# Minibinder mutations against a BsaWI-type endonuclease domain

The target is a BsaWI restriction endonuclease type 2 domain-containing protein from Candidatus Marsarchaeota.

Target sequence: MYVGNEKLKPDMDLLAFLENAEQPLLIMSLKTSLRERAGQTMRWKLLLDVARECPTLREKYGLNYHGHGRIFFVLLTTNFYKEMFTSQQMANFRFFDSVYVARMLNKKELSILKEKSFVKRLSKIIDDINAFF

Starting minibinder: DFLRFLIIIAILLVFLISSSKESRKKLSDALRKMLEKVEEDEDASEEEYEKYAEKLEKIFKKFIKNPRNVKVIIIN

This is the structural model for those sequences.
Amino acid sequence: MYVGNEKLKPDMDLLAFLENAEQPLLIMSLKTSLRERAGQTMRWKLLLDVARECPTLREKYGLNYHGHGRIFFVLLTTNFYKEMFTSQQMANFRFFDSVYVARMLNKKELSILKEKSFVKRLSKIIDDINAFF
Amino acid sequence: DFLRFLIIIAILLVFLISSSKESRKKLSDALRKMLEKVEEDEDASEEEYEKYAEKLEKIFKKFIKNPRNVKVIIIN
């Protein structure tokens, strides 16, 4: 049975849940443009980190998360802009373990990626996922 | 549409993690080959990403006949 395309917002975060608290967690932020704000994703990730590492704050704010597995926190995007190499934008990317770009990159953009290892072609996510999980 | 492409990829990666070692290898090889073709396409228009999304749906149907109960949480 085919399910048609859902009407989703241009940006969304996905949480891959595994069956128990000891298994690794995959968190994917899906952005169609890197110019969009990533603050909600980063705030959610920070709240998750507090819930994992600070029982007192977890209880104080009623956070319902007790997992202890490793987290693979990634950004997937279809677009890449040269302006993303400003120090301000690089700081935003450091919250992710990896950033993956799904579009074709020209030679100039590929040269920039070789200098900035935090941004990768999307096909690399397959190897990274298999290595991490 | 670009978002459809990204969503299908995300879903396939979730199933990849949940797969057996044998199924994971086969799905990984199929996904890797498809993603490499996308990266070689010079004119990555929204229409072309729609076609790639359709091909990814075929991969999904071919490898994932009985999807397991995997929780997907959408955060805006």

All structures and binding outcomes here are predictions from computer-built interfaces, not measurements.

## Trial 1: L13W

Predicted binding after L13W is sharply reduced relative to the starting design, which serves as the template (the best design so far). Binder L13, in helix 1, lies against target M28 and I125, whereas the mutant cannot be placed reliably. Tryptophan probably fits this hydrophobic site poorly.

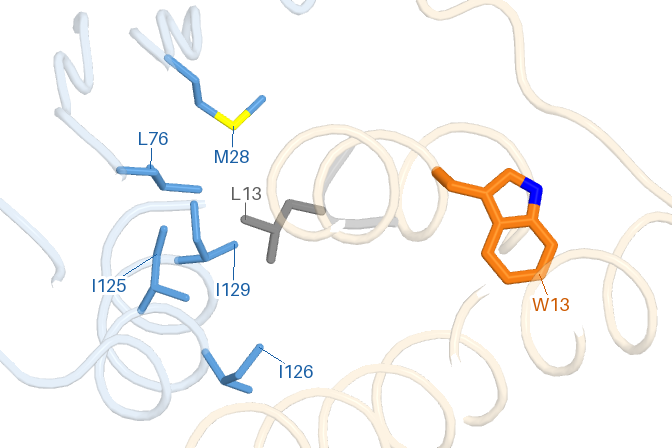
L13W, overlaid on the template's pose, near target M28, I125 and I126, with the old side chain gray, the new one orange and target residues blue. Dashes in these pictures mark polar contacts in a single prediction; the description keeps to bonds found in a majority of the models.

## Trial 2: E42M

Given E42M, the binder is predicted to bind much as before. Glutamate and methionine at this loop position both rest on target M104, so the charge seems dispensable. The template keeps E42.

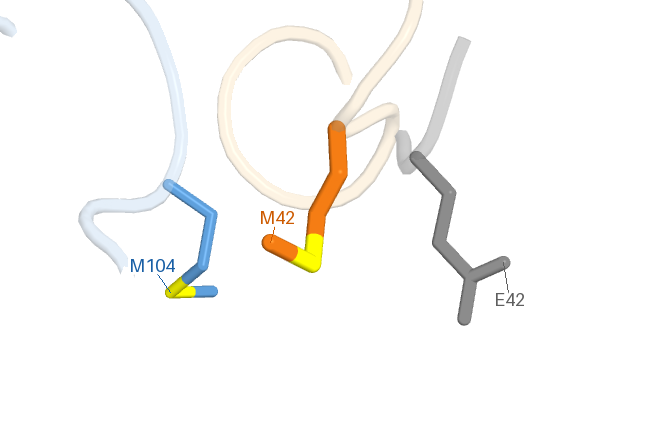
E42M beside target M104.

## Trial 3: F5W

F5W is predicted to loosen the binder's grip. In helix 1, F5 contacts target L122. Tryptophan instead lies against target A102 and hydrogen-bonds to its backbone, while binder I17 loses target I129. The new bond apparently does not repay the lost hydrophobic packing.

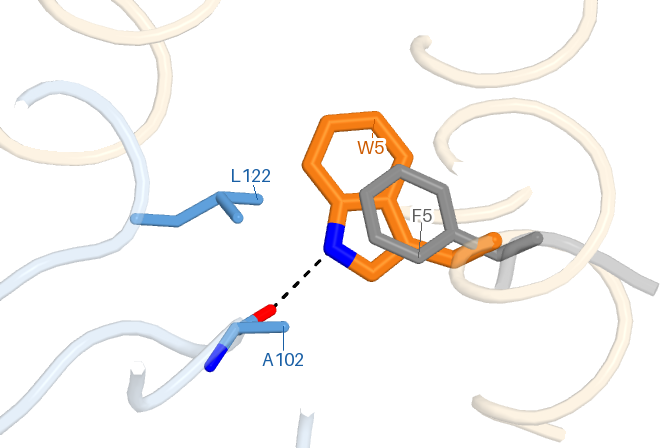
F5W with target A102 and L122.

## Trial 4: I7V/L16R/I74F

The I7V/L16R/I74F mutant is expected to bind far less avidly than the template. Originally, I7 in helix 1 meets target L8 and M12, L16 grazes target I129 and N130, and I74 in the binder's strand also meets target M12. No credible complex emerges for the mutant. Altered packing or the new charge could be responsible, but the effects cannot be separated.

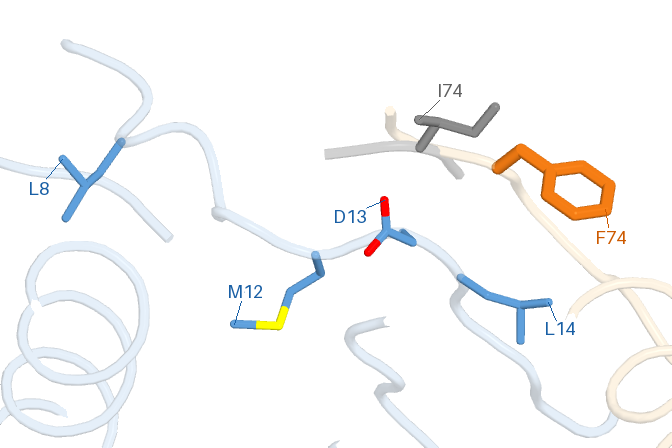
I74F among target L8, M12, D13 and L14.

## Trial 5: L13N

L13N is predicted to make the binder bind far worse. The leucine that met target M28 and I125 becomes small and polar, and again no dependable pose results. Together with L13W, this suggests a need for a medium-sized hydrophobic side chain.

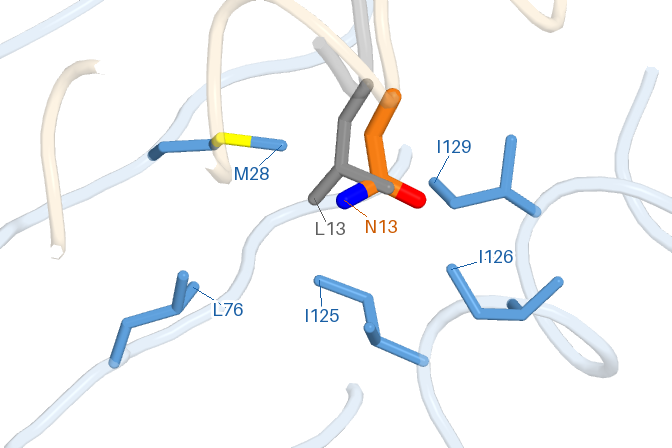
L13N near target M28, I125 and I126.

## Trial 6: L31F/V38S/D41E

Computed binding after L31F/V38S/D41E falls steeply. In helix 2, L31 rests on target I126 and V38 brushes target A102, while D41 in the following loop just reaches target M104. The mutant's placement is uncertain, leaving no contacts to show which change matters.

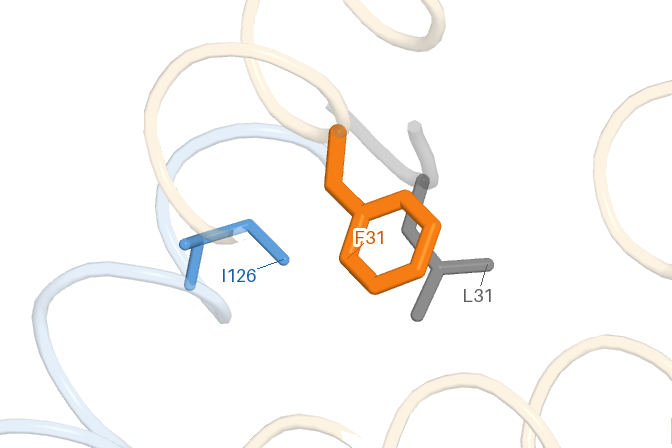
L31F beside target I126.

## Trial 7: F2P/L3M/E39D

With F2P/L3M/E39D, the binder is predicted to bind better. At the start of helix 1, proline retains the phenylalanine's contacts with target T32 and T78. M3 keeps target T32 and exchanges target P10 for L30 and K31.

In helix 2, D39 preserves the glutamate's packing on target R121 and S123 and its hydrogen bonds to target L122 and S123. Binder D39 and D41 both gain backbone hydrogen bonds with target M104. The shorter acid may let this segment sit closer, although no mutation can be credited alone. All three enter the template.

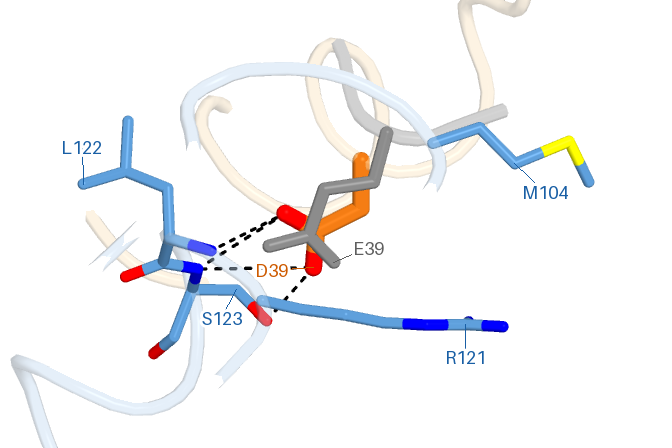
E39D with target M104, R121, L122 and S123.

## Trial 8: V38F

V38F tightens the predicted grip. In helix 2, V38 reaches only target A102, whereas phenylalanine also contacts target R103, M104 and L122, plausibly filling space that valine leaves empty. The backbone hydrogen bonds to target M104 disappear, but binder D39 forms one with target L105, and binder E40 meets target L110. V38F joins the template.

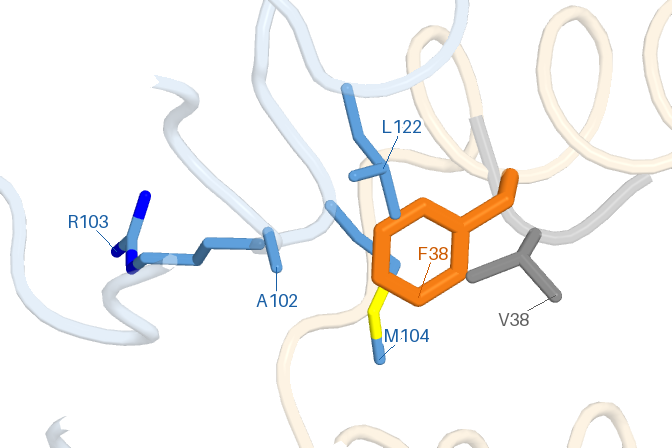
V38F among target A102, R103, M104 and L122.

## Trial 9: I7F/L35A/K71R

The I7F/L35A/K71R mutant is expected to bind about as well as the template. F7 reaches target M12, where I7 now only skims target L30. In helix 2, A35 keeps target L122 and S123 but loses I126. In the strand, R71 trades the lysine's packing on target F17 and salt bridge to target E19 for a backbone hydrogen bond with F17. Gains and losses may cancel, and the template stands.

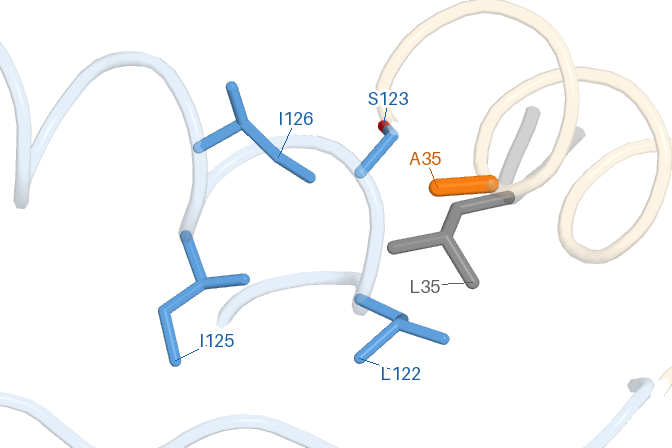
L35A facing target L122, S123, I125 and I126.

## Trial 10: I73E

I73E makes no appreciable difference to modelled binding and is not kept. Side-chain contact moves from target F17 to L15, while the backbone hydrogen bond with target L15 persists. This strand position seems to rely mainly on its backbone.

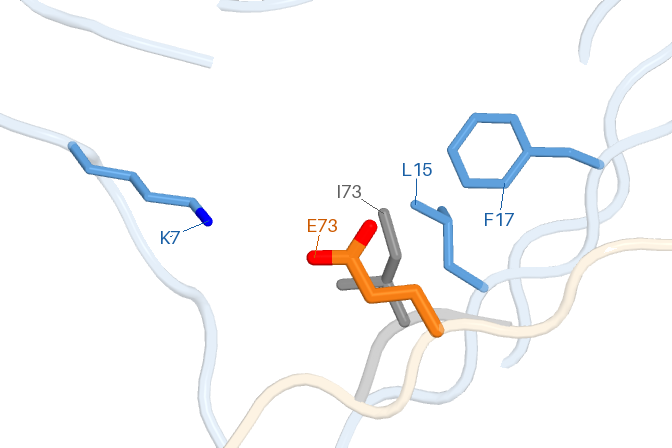
I73E near target K7, L15 and F17.

## Trial 11: K71R

Predicted binding after K71R alone is essentially unchanged. Like lysine, arginine lies against target F17 and forms a salt bridge with target E19, and it adds a backbone hydrogen bond with F17. Either basic residue appears adequate, and the template retains K71.

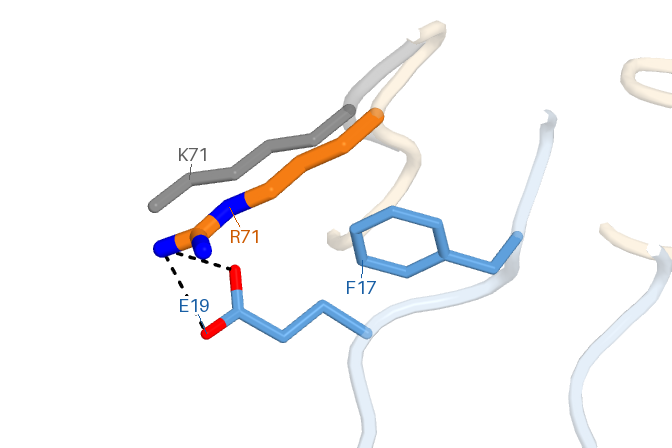
K71R with target F17 and E19.

## Trial 12: P2V/L6A/I74L

If the binder carries P2V/L6A/I74L, it is predicted to bind worse. V2 contacts target T78, which proline only brushes. However, L6 in helix 1 spans target L30, L76 and T78, while alanine reaches only L30, and L74 largely loses the isoleucine's contact with target L14. Reduced hydrophobic burial is a plausible cause, though no single mutation is isolated.

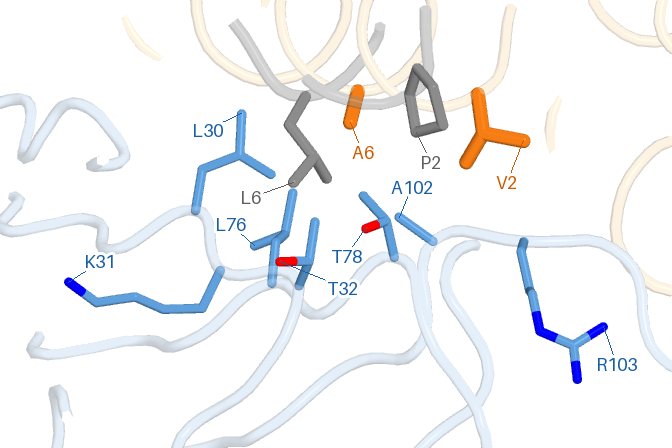
L6A and P2V near target L30, T32, L76 and T78.

## Trial 13: D1F/M3Y/S28T

D1F/M3Y/S28T greatly loosens the computed grip. F1 reaches target L30 and T78, where aspartate has no stable contact, but Y3 gives up the methionine's hold on target L30 and T32. In helix 2, T28 keeps the serine's hydrogen bond to target N130 and adds contact with target I126. Binder L6 loses target L76. The aromatics may disturb the seating of helix 1, but the contacts do not clearly explain so large a drop.

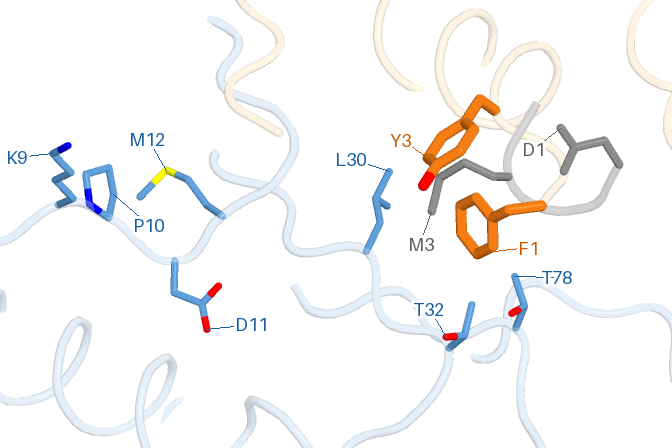
M3Y and D1F near target P10, L30, T32 and T78.

## Trial 14: L6I/L35Y/I73F

The L6I/L35Y/I73F mutant is expected to bind less avidly than the template. I6 keeps target L30 and T78 but loses L76. Y35 adds target I125 to the leucine's contacts, and F73 adds packing on target L15. Meanwhile, binder M3, F5 and Y49 lose target L30, L122 and T78, respectively. The changes together may unsettle helix 1 despite the added packing.

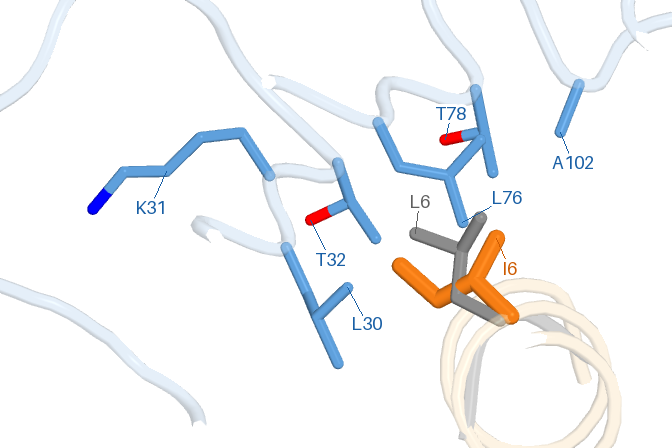
L6I near target L30, L76 and T78.

## Trial 15: P2L/D43V/I75Y

P2L/D43V/I75Y is predicted to make the binder bind worse. L2 engages target T32 and T78 more fully than proline. In the strand, Y75 keeps the backbone hydrogen bond with target D13 and adds target P10, M12 and L15. In the loop, V43 loses the aspartate's light contact with target M104. Nearby, binder F38, D39 and E40 lose target M104, L105 and L110, respectively, which may outweigh the gains. The responsible mutation is unclear.

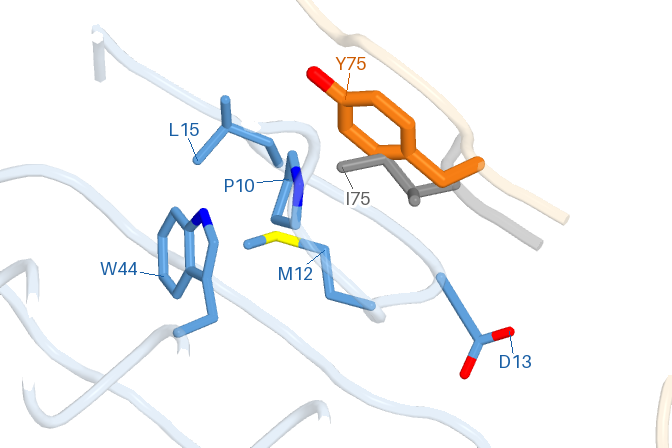
I75Y near target P10, M12, D13 and L15.

## Trial 16: F38Q

Predicted binding after F38Q is reduced. Glutamine hydrogen-bonds to the backbone of target A102 and still touches target M104, but loses the ring's contacts with target R103 and L122. Binder D39 also loses hydrogen bonds to target L105 and L122. With valine also inferior, this site appears to favor a large hydrophobic surface.

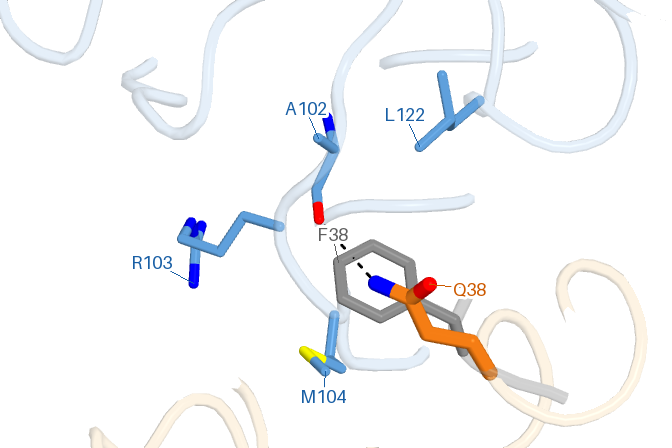
F38Q among target A102, R103, M104 and L122.

## Trial 17: L35Q

Given L35Q, the binder is expected to bind worse. Glutamine contacts target R121 and hydrogen-bonds to target S123, abandoning the leucine's packing on target L122 and I126. Binder S28 also loses its hydrogen bond to target N130. Since alanine is tolerated alongside other mutations, polarity may be more of a problem here than the loss of leucine's bulk.

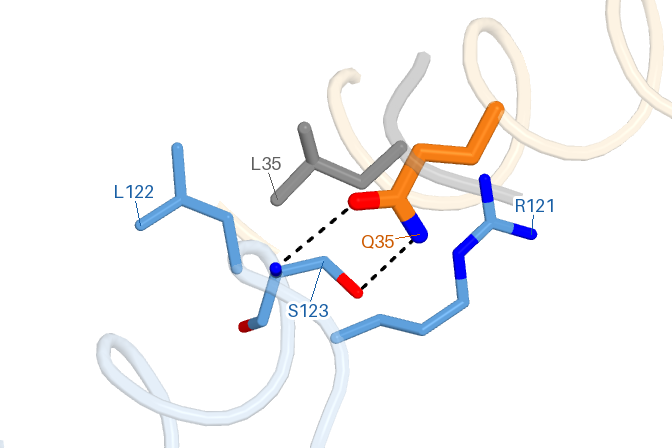
L35Q near target R121, L122 and S123, with the template overlaid on the new pose.

## Final design

The best design is the template from trial 8, carrying F2P/L3M/V38F/E39D. Its interface is modelled with confidence, and it is predicted to bind better than the starting design.

Final sequence: DPMRFLIIIAILLVFLISSSKESRKKLSDALRKMLEKFDEDEDASEEEYEKYAEKLEKIFKKFIKNPRNVKVIIIN

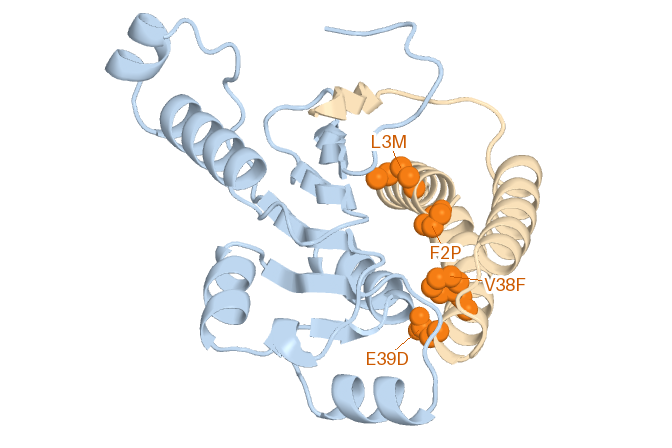
The final complex, with the target pale blue, the binder pale orange and the side chains that differ from the start as orange spheres.

## What the predictions favor

On binder helix 1, the predictions favor a closely fitted hydrophobic face: F5 against target L122, L6 against target L30, L76 and T78, and L13 against target I125. Leucine is preferred at 13 over both tryptophan and asparagine. Support for L6 is less direct, since it is changed only in combination.

On helix 2, they favor a nonpolar residue at 35, near target L122 and I126, and a large hydrophobic ring at 38, against target A102 to M104 and L122. Binder D39 supplies hydrogen bonds to target L105, L122 and S123. Binder S28 and R32 add polar links to target N130 and D127, though neither is tested alone.

The binder's strand pairs through its backbone with target D13 and L15. Position 73 tolerates glutamate, and either lysine or arginine at 71 suits target E19. Loop position 42 also accepts methionine.

The main thing to avoid is trading hydrophobic packing for a hydrogen bond, which lowers predicted binding at binder positions 5, 35 and 38. Added bulk is not a general remedy, and its only isolated predicted benefit is at 38.